# Nanobody variants against a Streptomyces SH3 domain-containing protein

The target was an SH3 domain-containing protein from Streptomyces, possibly one domain of it: MVFGLSTLFLAVGLGAAPSAVADAEDAAVCTHPSWSNKDSGVDYVRAALEEAPIRTGPNSGCGVVGMARYTDKVYLHCYTYNSAGNTWSHVRAVSIYDGREISGWIWDSNLVDHGSTQLC

The starting binder was a nanobody: QLQLVESGGGLVQAGGSMRLSCAASGSISGYPMGWHRQAPGKQRELVAAIGDDGTYYDDSVKGRFTISRDNTKNTVYLQMNSLKVEDTAVYYCARQKPIGKLFDYWGQGTQVTVSS

Co-folded model of the target and the binder:
């Protein structure tokens, strides 16, 4: 009695979910968005935080490249906005202990001087 | 005290173009400038920003809108192409402090209405 409708469900349920490819725009935002070295300034992570993540893009959802500690010298490059209207700077953080360098995007509110003054 | 005055808004059909101007009563050289918009019942959102030589565009307007500035005229422009009904809003010009990045002066806004 339920012949036609039952067979359709088997075919539909299989194919749909993975076709919703993750938005390529979201991936591009988190994969090395454009920046330029326009700023000669230096900043530091706020000491109260001890450390802050440096990320692959200017958004808290982007992957973490590494952690900048409050003792690291944060060389500034430029800043941009994210969709929430927050500013993020592209930086190179350098450890004073072993010279380890981490480059990427950091949320300006985590920095003592609020990051770069040069829009990317 | 700096004043910002927007002009160029009005009614336009979807797919059309419009250019907004923001005239400042004093120097804007060295200050990032931004265009924001607020649609009815929505929060004000940043549309585009321009610094000395850098720009930012919200994803919803990339490729359609162009921000530019003429510091000798203390004026900022927003060229809006391929307009959509969703672009209907009051558009505000604002000046941002380079340090702390707070927008500290705002215009009174100009209405842009895009009809289908």
């Amino acid at each position: 009695m339920v012949f036609g409708l039952s067979t359709l469900f088997l075919a539909v349920g299989l194919g749909a979910a993975p076709s919703a490819v993750a938005d390529a725009e979201d991936a591009a935002v988190c994969t090395h968005p454009s920046w330029s070295n326009k700023d000669s300034g230096v900043d530091y992570v706020r000491a109260a935080l001890e450390e802050a993540p440096i990320r692959t893009g200017p958004n808290s959802g982007c992957g973490v490249v590494g952690m900048a500690r409050y003792t690291d010298k944060v060389y500034l490059h430029c800043y941009t906005y994210n969709s929430a209207g927050n500013t993020w700077s592209h930086v190179r953080a350098v450890s004073i202990y072993d010279g380890r360098e981490i480059s990427g995007w950091i949320w300006d509110s985590n920095l003592v001087d609020h990051g770069s003054t040069q829009l990317c | 005290q700096l004043q910002l005055v927007e002009s160029g808004g009005g009614l336009v059909q979807a797919g059309g173009s419009m250019r907004l101007s923001c005239a400042a009563s004093g120097s804007i050289s060295g200050y990032p400038m931004g265009w924001h918009r607020q649609a009815p019942g929505k929060q004000r959102e940043l549309v585009a920003a321009i610094g000395d030589d850098g720009t930012y565009y919200d994803d919803s307007v990339k490729g359609r809108f162009t921000i530019s500035r003429d510091n000798t005229k203390n004026t900022v422009y927003l060229q809006m192409n391929s307009l959509k009904v969703e672009d209907t809003a009051v558009y505000y010009c604002a000046r941002q402090k380079p340090i702390g990045k707070l927008f500290d002066y705002w215009g009174q806004g100009t209405q842009v209405t895009v009809s289908s």

Nothing was assayed; all structures and effects on binding were computed. Numbering runs sequentially along each chain, without an antibody scheme.

At the start, binder framework residue L46 and CDR2 residues A49 and Y56 lay against target Y81, to which CDR3 residue Q96 hydrogen-bonded. In CDR2, D53 formed a salt bridge with target K38. In CDR3, K101 rested on target Y79 and T87, paired with target D108, and hydrogen-bonded to the target backbone at H114 and S116.

## Variant 1

With A49->Y and G54->R in CDR2, predicted binding dropped sharply, and no reliable pose emerged. Binder A49 had sat against target Y81, while G54 had grazed target K38, L119 and C120. Added bulk may have crowded the interface, but this variant could not separate the replacements.

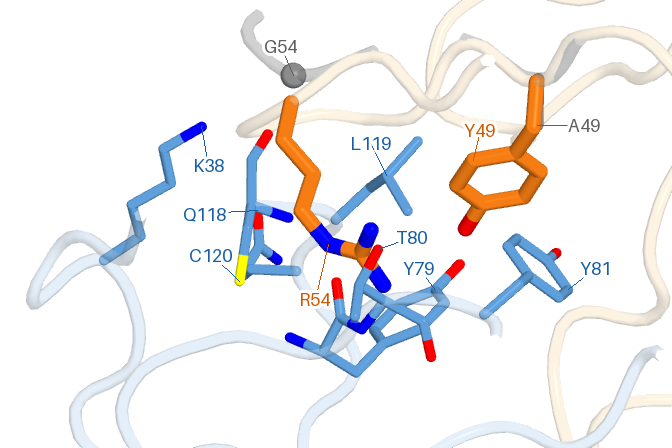
A49->Y and G54->R laid onto the earlier pose near target K38, Y81 and L119, with old side chains gray, new ones orange and target residues blue. Only one of the repeated predictions is pictured each time, with dashes for its possible hydrogen bonds; the text goes by what most predictions agree on, which may be fewer bonds.

## Variant 2

For G100->T in CDR3, the computed effect on binding was favorable, making this the running best. Neither residue touched the target consistently, so contacts did not explain the gain. Threonine may have restrained a loop that glycine left flexible.

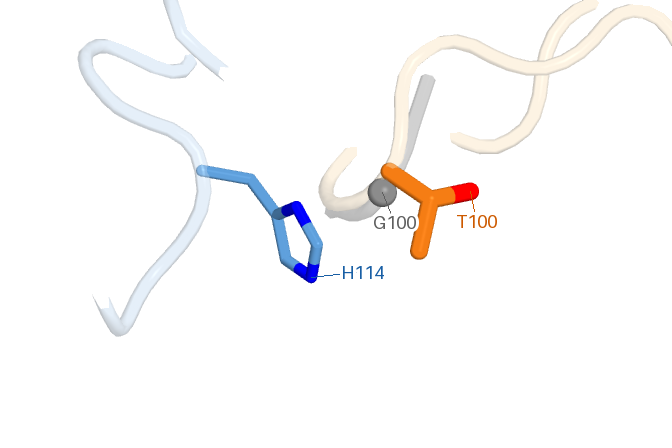
G100->T near target H114.

## Variant 3

The binder received G51->L in CDR2, and modelled binding improved. Leucine settled against target L119, which glycine had only brushed, plausibly burying nonpolar surface.

The pose shifted too. Binder L46 gained a backbone-to-backbone hydrogen bond with target S83 and contact with target G85, while binder T100 met target H114. Binder D53 lost its salt bridge to target K38, and binder Q96 lost a hydrogen bond it had made to target Y79 in the preceding design. This became the running best.

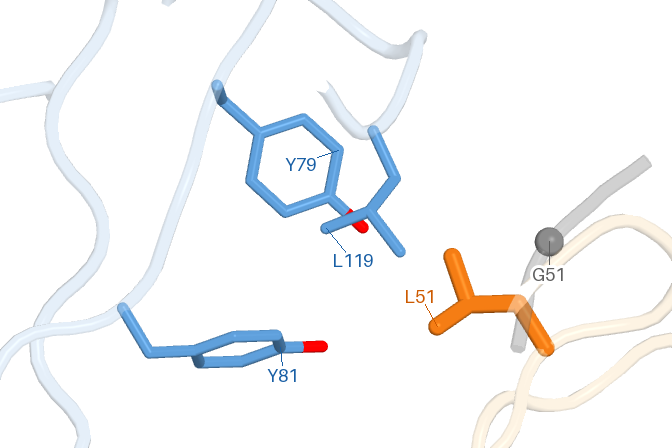
G51->L with target Y79, Y81 and L119.

## Variant 4

It seemed that T100->S in CDR3 left predicted affinity about where it was. Both residues lay against target H114, suggesting that threonine's methyl group was dispensable. T100 stayed.

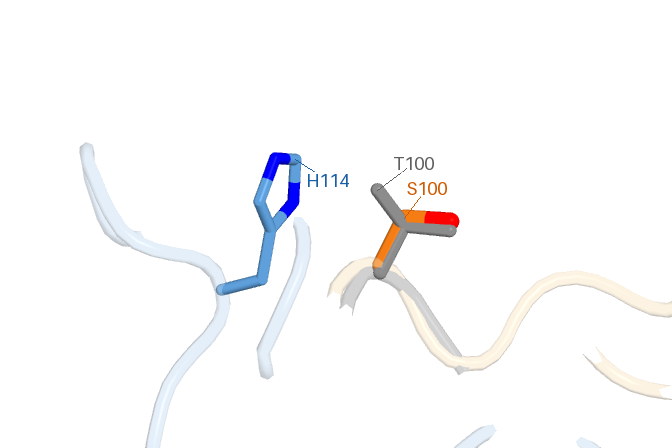
T100->S beside target H114.

## Variant 5

I read D53->S in CDR2 as a non-event for computed binding. Aspartate, already without its salt bridge, had skimmed target Q118, and serine only skimmed target L119, so little was apparently at stake. D53 was kept.

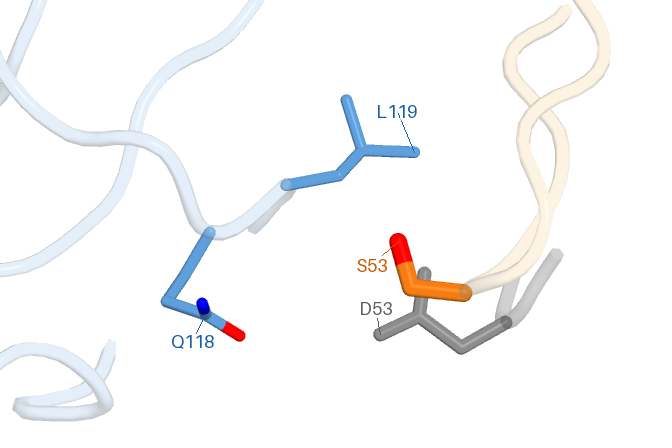
D53->S near target Q118 and L119.

## Variant 6

Given I99->S in CDR3, predicted binding stayed roughly level. Glancing contacts with target H114 and T117 became equally faint ones with target D113 and H114. Isoleucine probably buried little surface, but remained in the running best.

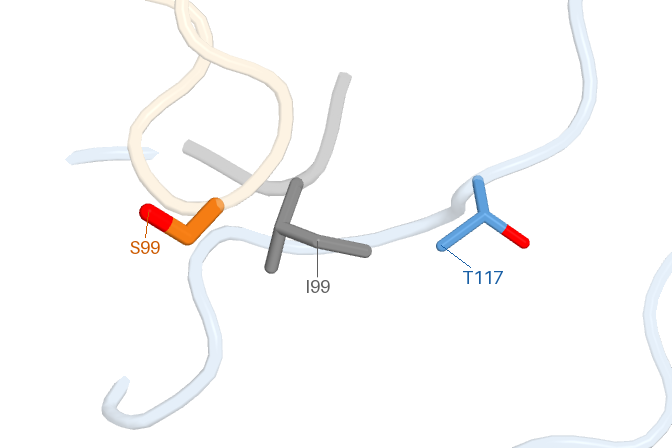
I99->S near target T117.

## Variant 7

For K101->Y in CDR3, the modelled effect on binding was strongly unfavorable. Lysine had linked target Y79, T87, D108, H114 and S116; tyrosine lay against target R69 and Y97 in a different pose. A neutral ring presumably could not replace a flexible chain whose charged tip could supply both a salt bridge and hydrogen bonds. K101 stayed.

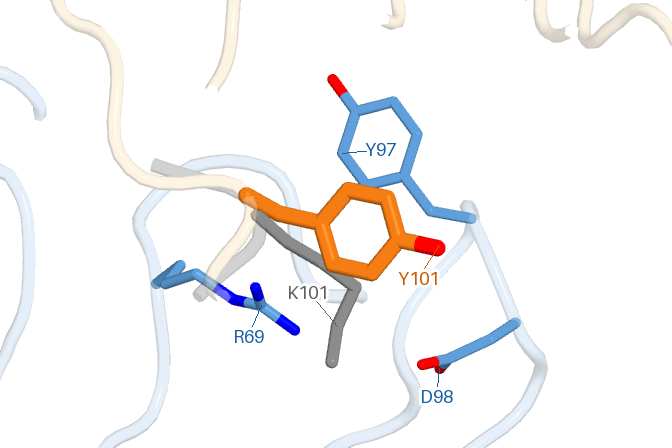
K101->Y with target R69, Y97 and D98, the old binder laid onto the new pose.

## Variant 8

The binder was changed by Y56->A in CDR2, and predicted binding was impaired. Alanine still touched target Y81, but a methyl group probably covered that ring less well than tyrosine had. Y56 was retained.

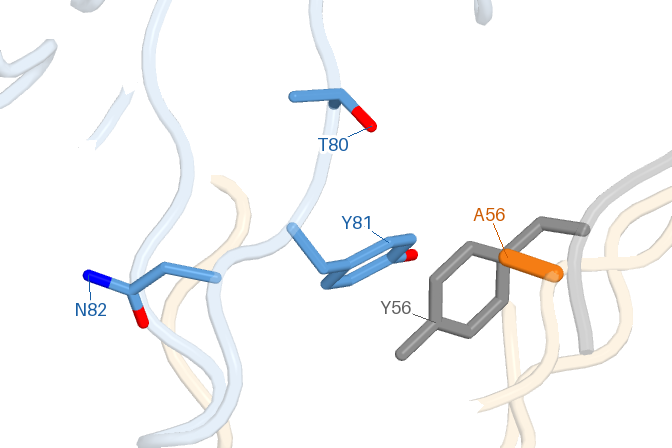
Y56->A with target T80, Y81 and N82.

## Variant 9

It appeared that Y56->V left computed affinity much lower. Valine kept contact with target Y81 and reached target L119, but the pose shifted and binder L51 lost its hold on L119. The short, branched side chain may have fitted poorly, and was not carried forward.

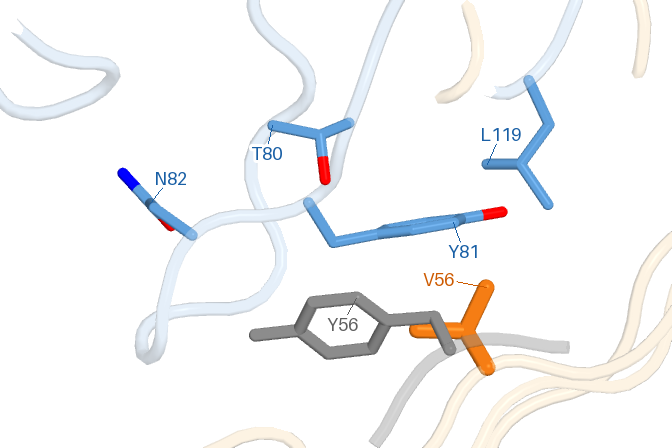
Y56->V with target Y81 and L119.

## Variant 10

As I saw it, Y56->M was a large loss for predicted binding. Methionine still lay against target Y81, so the contacts alone did not explain this. Together with alanine and valine, it suggested that a flat ring mattered more than hydrophobicity alone. Y56 stayed.

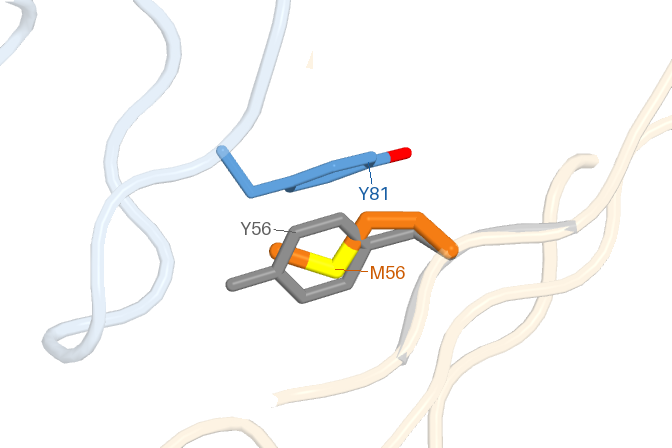
Y56->M beside target Y81, the old binder laid onto the new pose.

## Variant 11

With G54->R alone in CDR2, modelled binding rose, giving a new running best. Glycine had merely grazed target L119. Arginine lay along target K38 and L119 and hydrogen-bonded to target Q118 and the L119 backbone, apparently outweighing repulsion from the positive K38. This cast suspicion on A49->Y in variant 1, although the binder had since changed elsewhere.

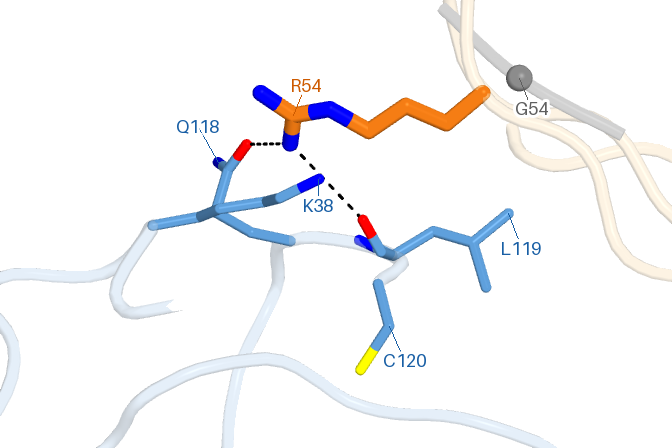
G54->R with target K38, Q118, L119 and C120.

## Variant 12

For L51->D in CDR2 with F103->V in CDR3, the predicted effect on binding was favorable, and both entered the running best. Aspartate kept the contact with target L119 and added a hydrogen bond to target Y79. Phenylalanine had brushed target Y81 and G85, whereas valine made no lasting contact. Binder K101 lost its packing against target D108 but kept the salt bridge. The new hydrogen bond may have helped, though neither replacement could be credited alone.

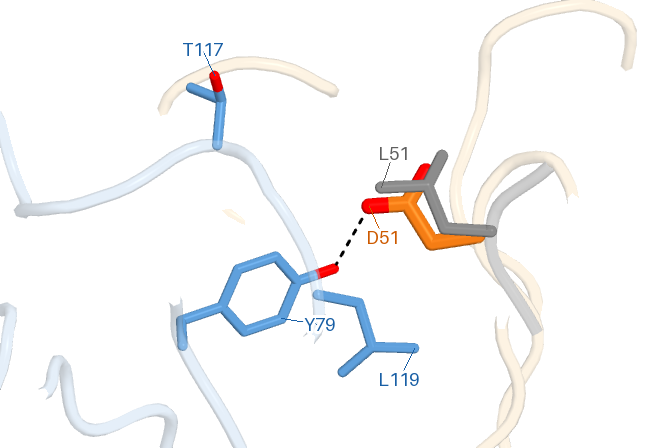
L51->D with target Y79, T117 and L119.

## Variant 13

The binder received Y56->N in CDR2 and L102->V in CDR3. Computed binding was severely impaired, no dependable pose emerged, and neither was kept. Binder Y56 had rested on target Y81 while L102 had no stable partner, so losing the ring was the likelier, though unproven, cause.

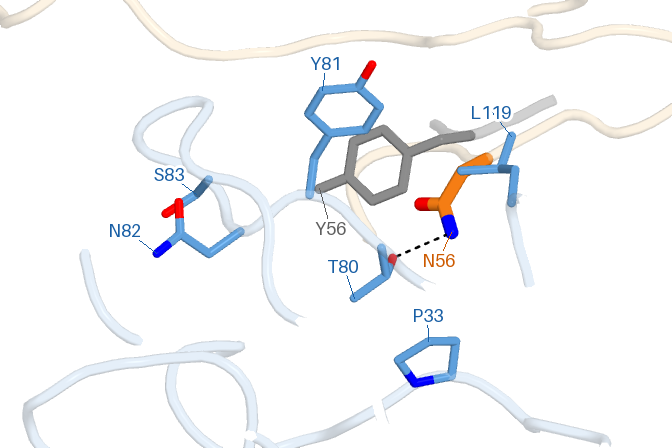
Y56->N near target Y81, S83 and L119.

## Variant 14

It seemed that Y56->F left predicted affinity essentially unchanged. Phenylalanine preserved the contact with target Y81 and also met target L119. This supported the inference that the ring mattered and the hydroxyl added little. The running best kept tyrosine.

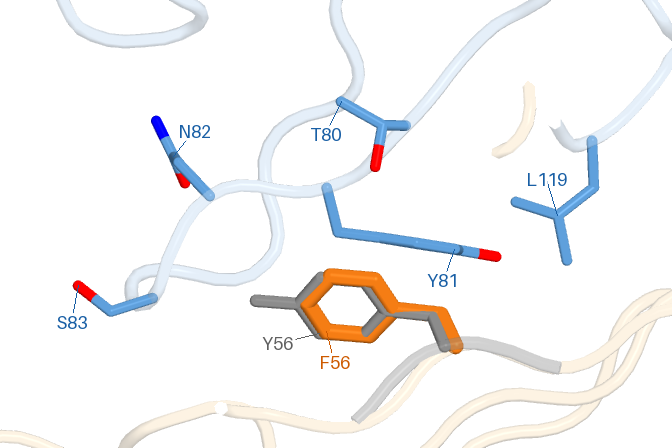
Y56->F with target Y81 and L119.

## Variant 15

I took D58->R in CDR2 to be neutral for modelled binding. Aspartate had hardly reached target S83, whereas arginine lay against target E25 and formed a salt bridge with it. The cost of shedding water and ordering a long side chain may have cancelled that attraction. D58 stayed.

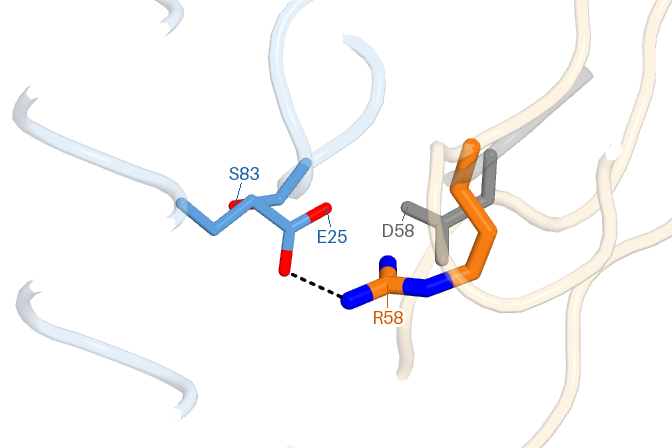
D58->R with target E25 and S83.

## Variant 16

Given R54->D in CDR2, predicted binding held about level. Aspartate kept contact with target L119 and formed a salt bridge with target K38, but lost arginine's hydrogen bonds to target Q118 and L119. Better charge pairing plausibly offset those losses. R54 was retained.

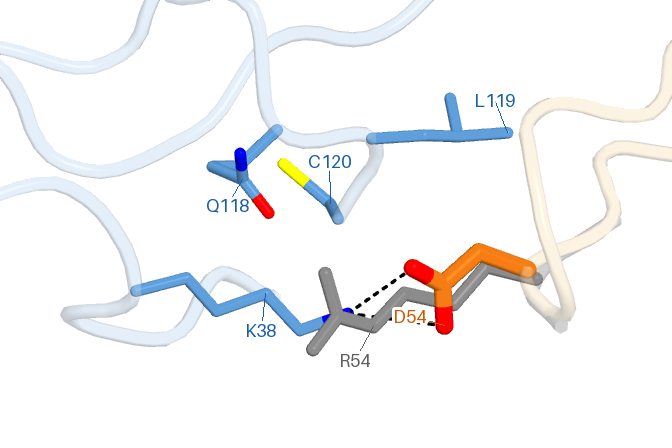
R54->D with target K38, Q118, L119 and C120.

## Variant 17

For P98->A with T100->S, both in CDR3, the computed effect on binding was strongly unfavorable, with no trustworthy pose. Binder P98 had grazed target T117, and T100 had rested on target H114. Since serine was tolerated in variant 4, losing proline's constraint on the loop seemed the likelier cause, although a joint effect remained possible. Neither was kept.

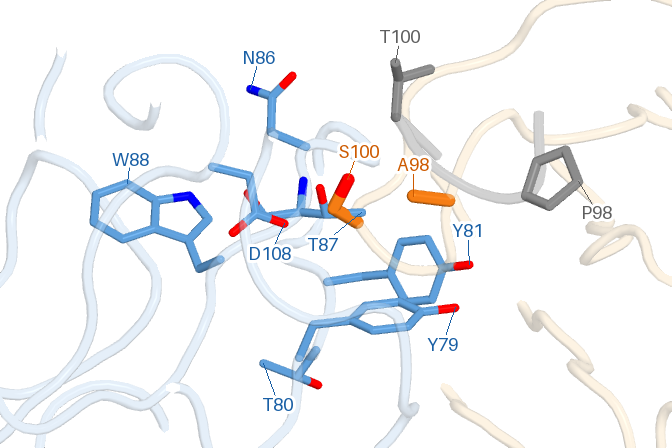
P98->A and T100->S laid onto the earlier pose, with target Y79, Y81, T87 and D108.

## Variant 18

The binder was changed by D51->G in CDR2, and predicted binding weakened. Glycine lost the hydrogen bond to target Y79 and scarcely reached target L119. As in variant 3, a side chain here seemed useful, though this did not rank aspartate against leucine. D51 stayed.

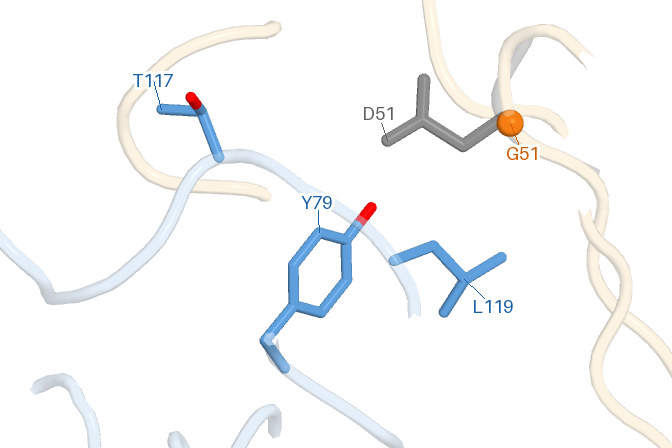
D51->G with target Y79, T117 and L119.

## The overall best

Variant 12 was the overall best, with far better predicted binding than the start. It carried G51->D, G54->R, G100->T and F103->V, and its interface was modelled with confidence.

Its sequence was: QLQLVESGGGLVQAGGSMRLSCAASGSISGYPMGWHRQAPGKQRELVAAIDDDRTYYDDSVKGRFTISRDNTKNTVYLQMNSLKVEDTAVYYCARQKPITKLVDYWGQGTQVTVSS

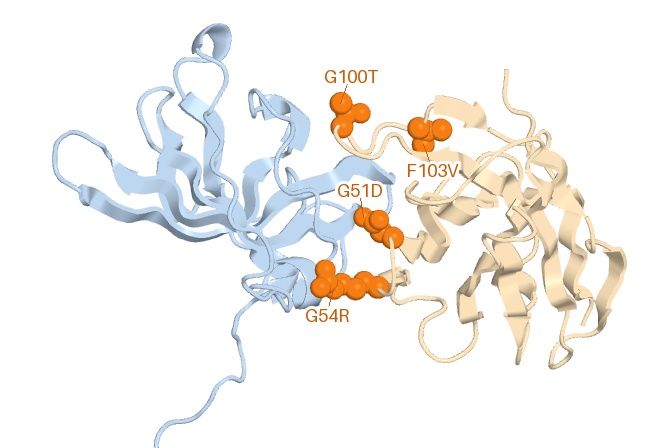
The final complex, with the target pale blue, the binder pale orange and side chains differing from the start as orange spheres.

## What this target wants from a binder

The predictions favored two anchors. One was an aromatic ring, tyrosine or phenylalanine, at binder position 56, joining binder L46, A49 and Q96 around target Y81. The other was binder K101, pairing with target D108 and hydrogen-bonding to the target backbone at H114 and S116.

Around target L119, they favored side chains over glycine. At binder position 51, leucine offered packing and aspartate also bonded to target Y79. At binder position 54, arginine and aspartate served about equally through different polar contacts. Threonine or serine suited binder position 100, beside target H114, while the replacements tried at binder positions 53, 58 and 99 mattered little.

The predictions argued against nonaromatic residues at binder position 56, tyrosine at 101, and glycine at 51, 54 or 100. Less certainly, because the evidence came from paired replacements, they also argued against enlarging binder A49 or removing binder P98.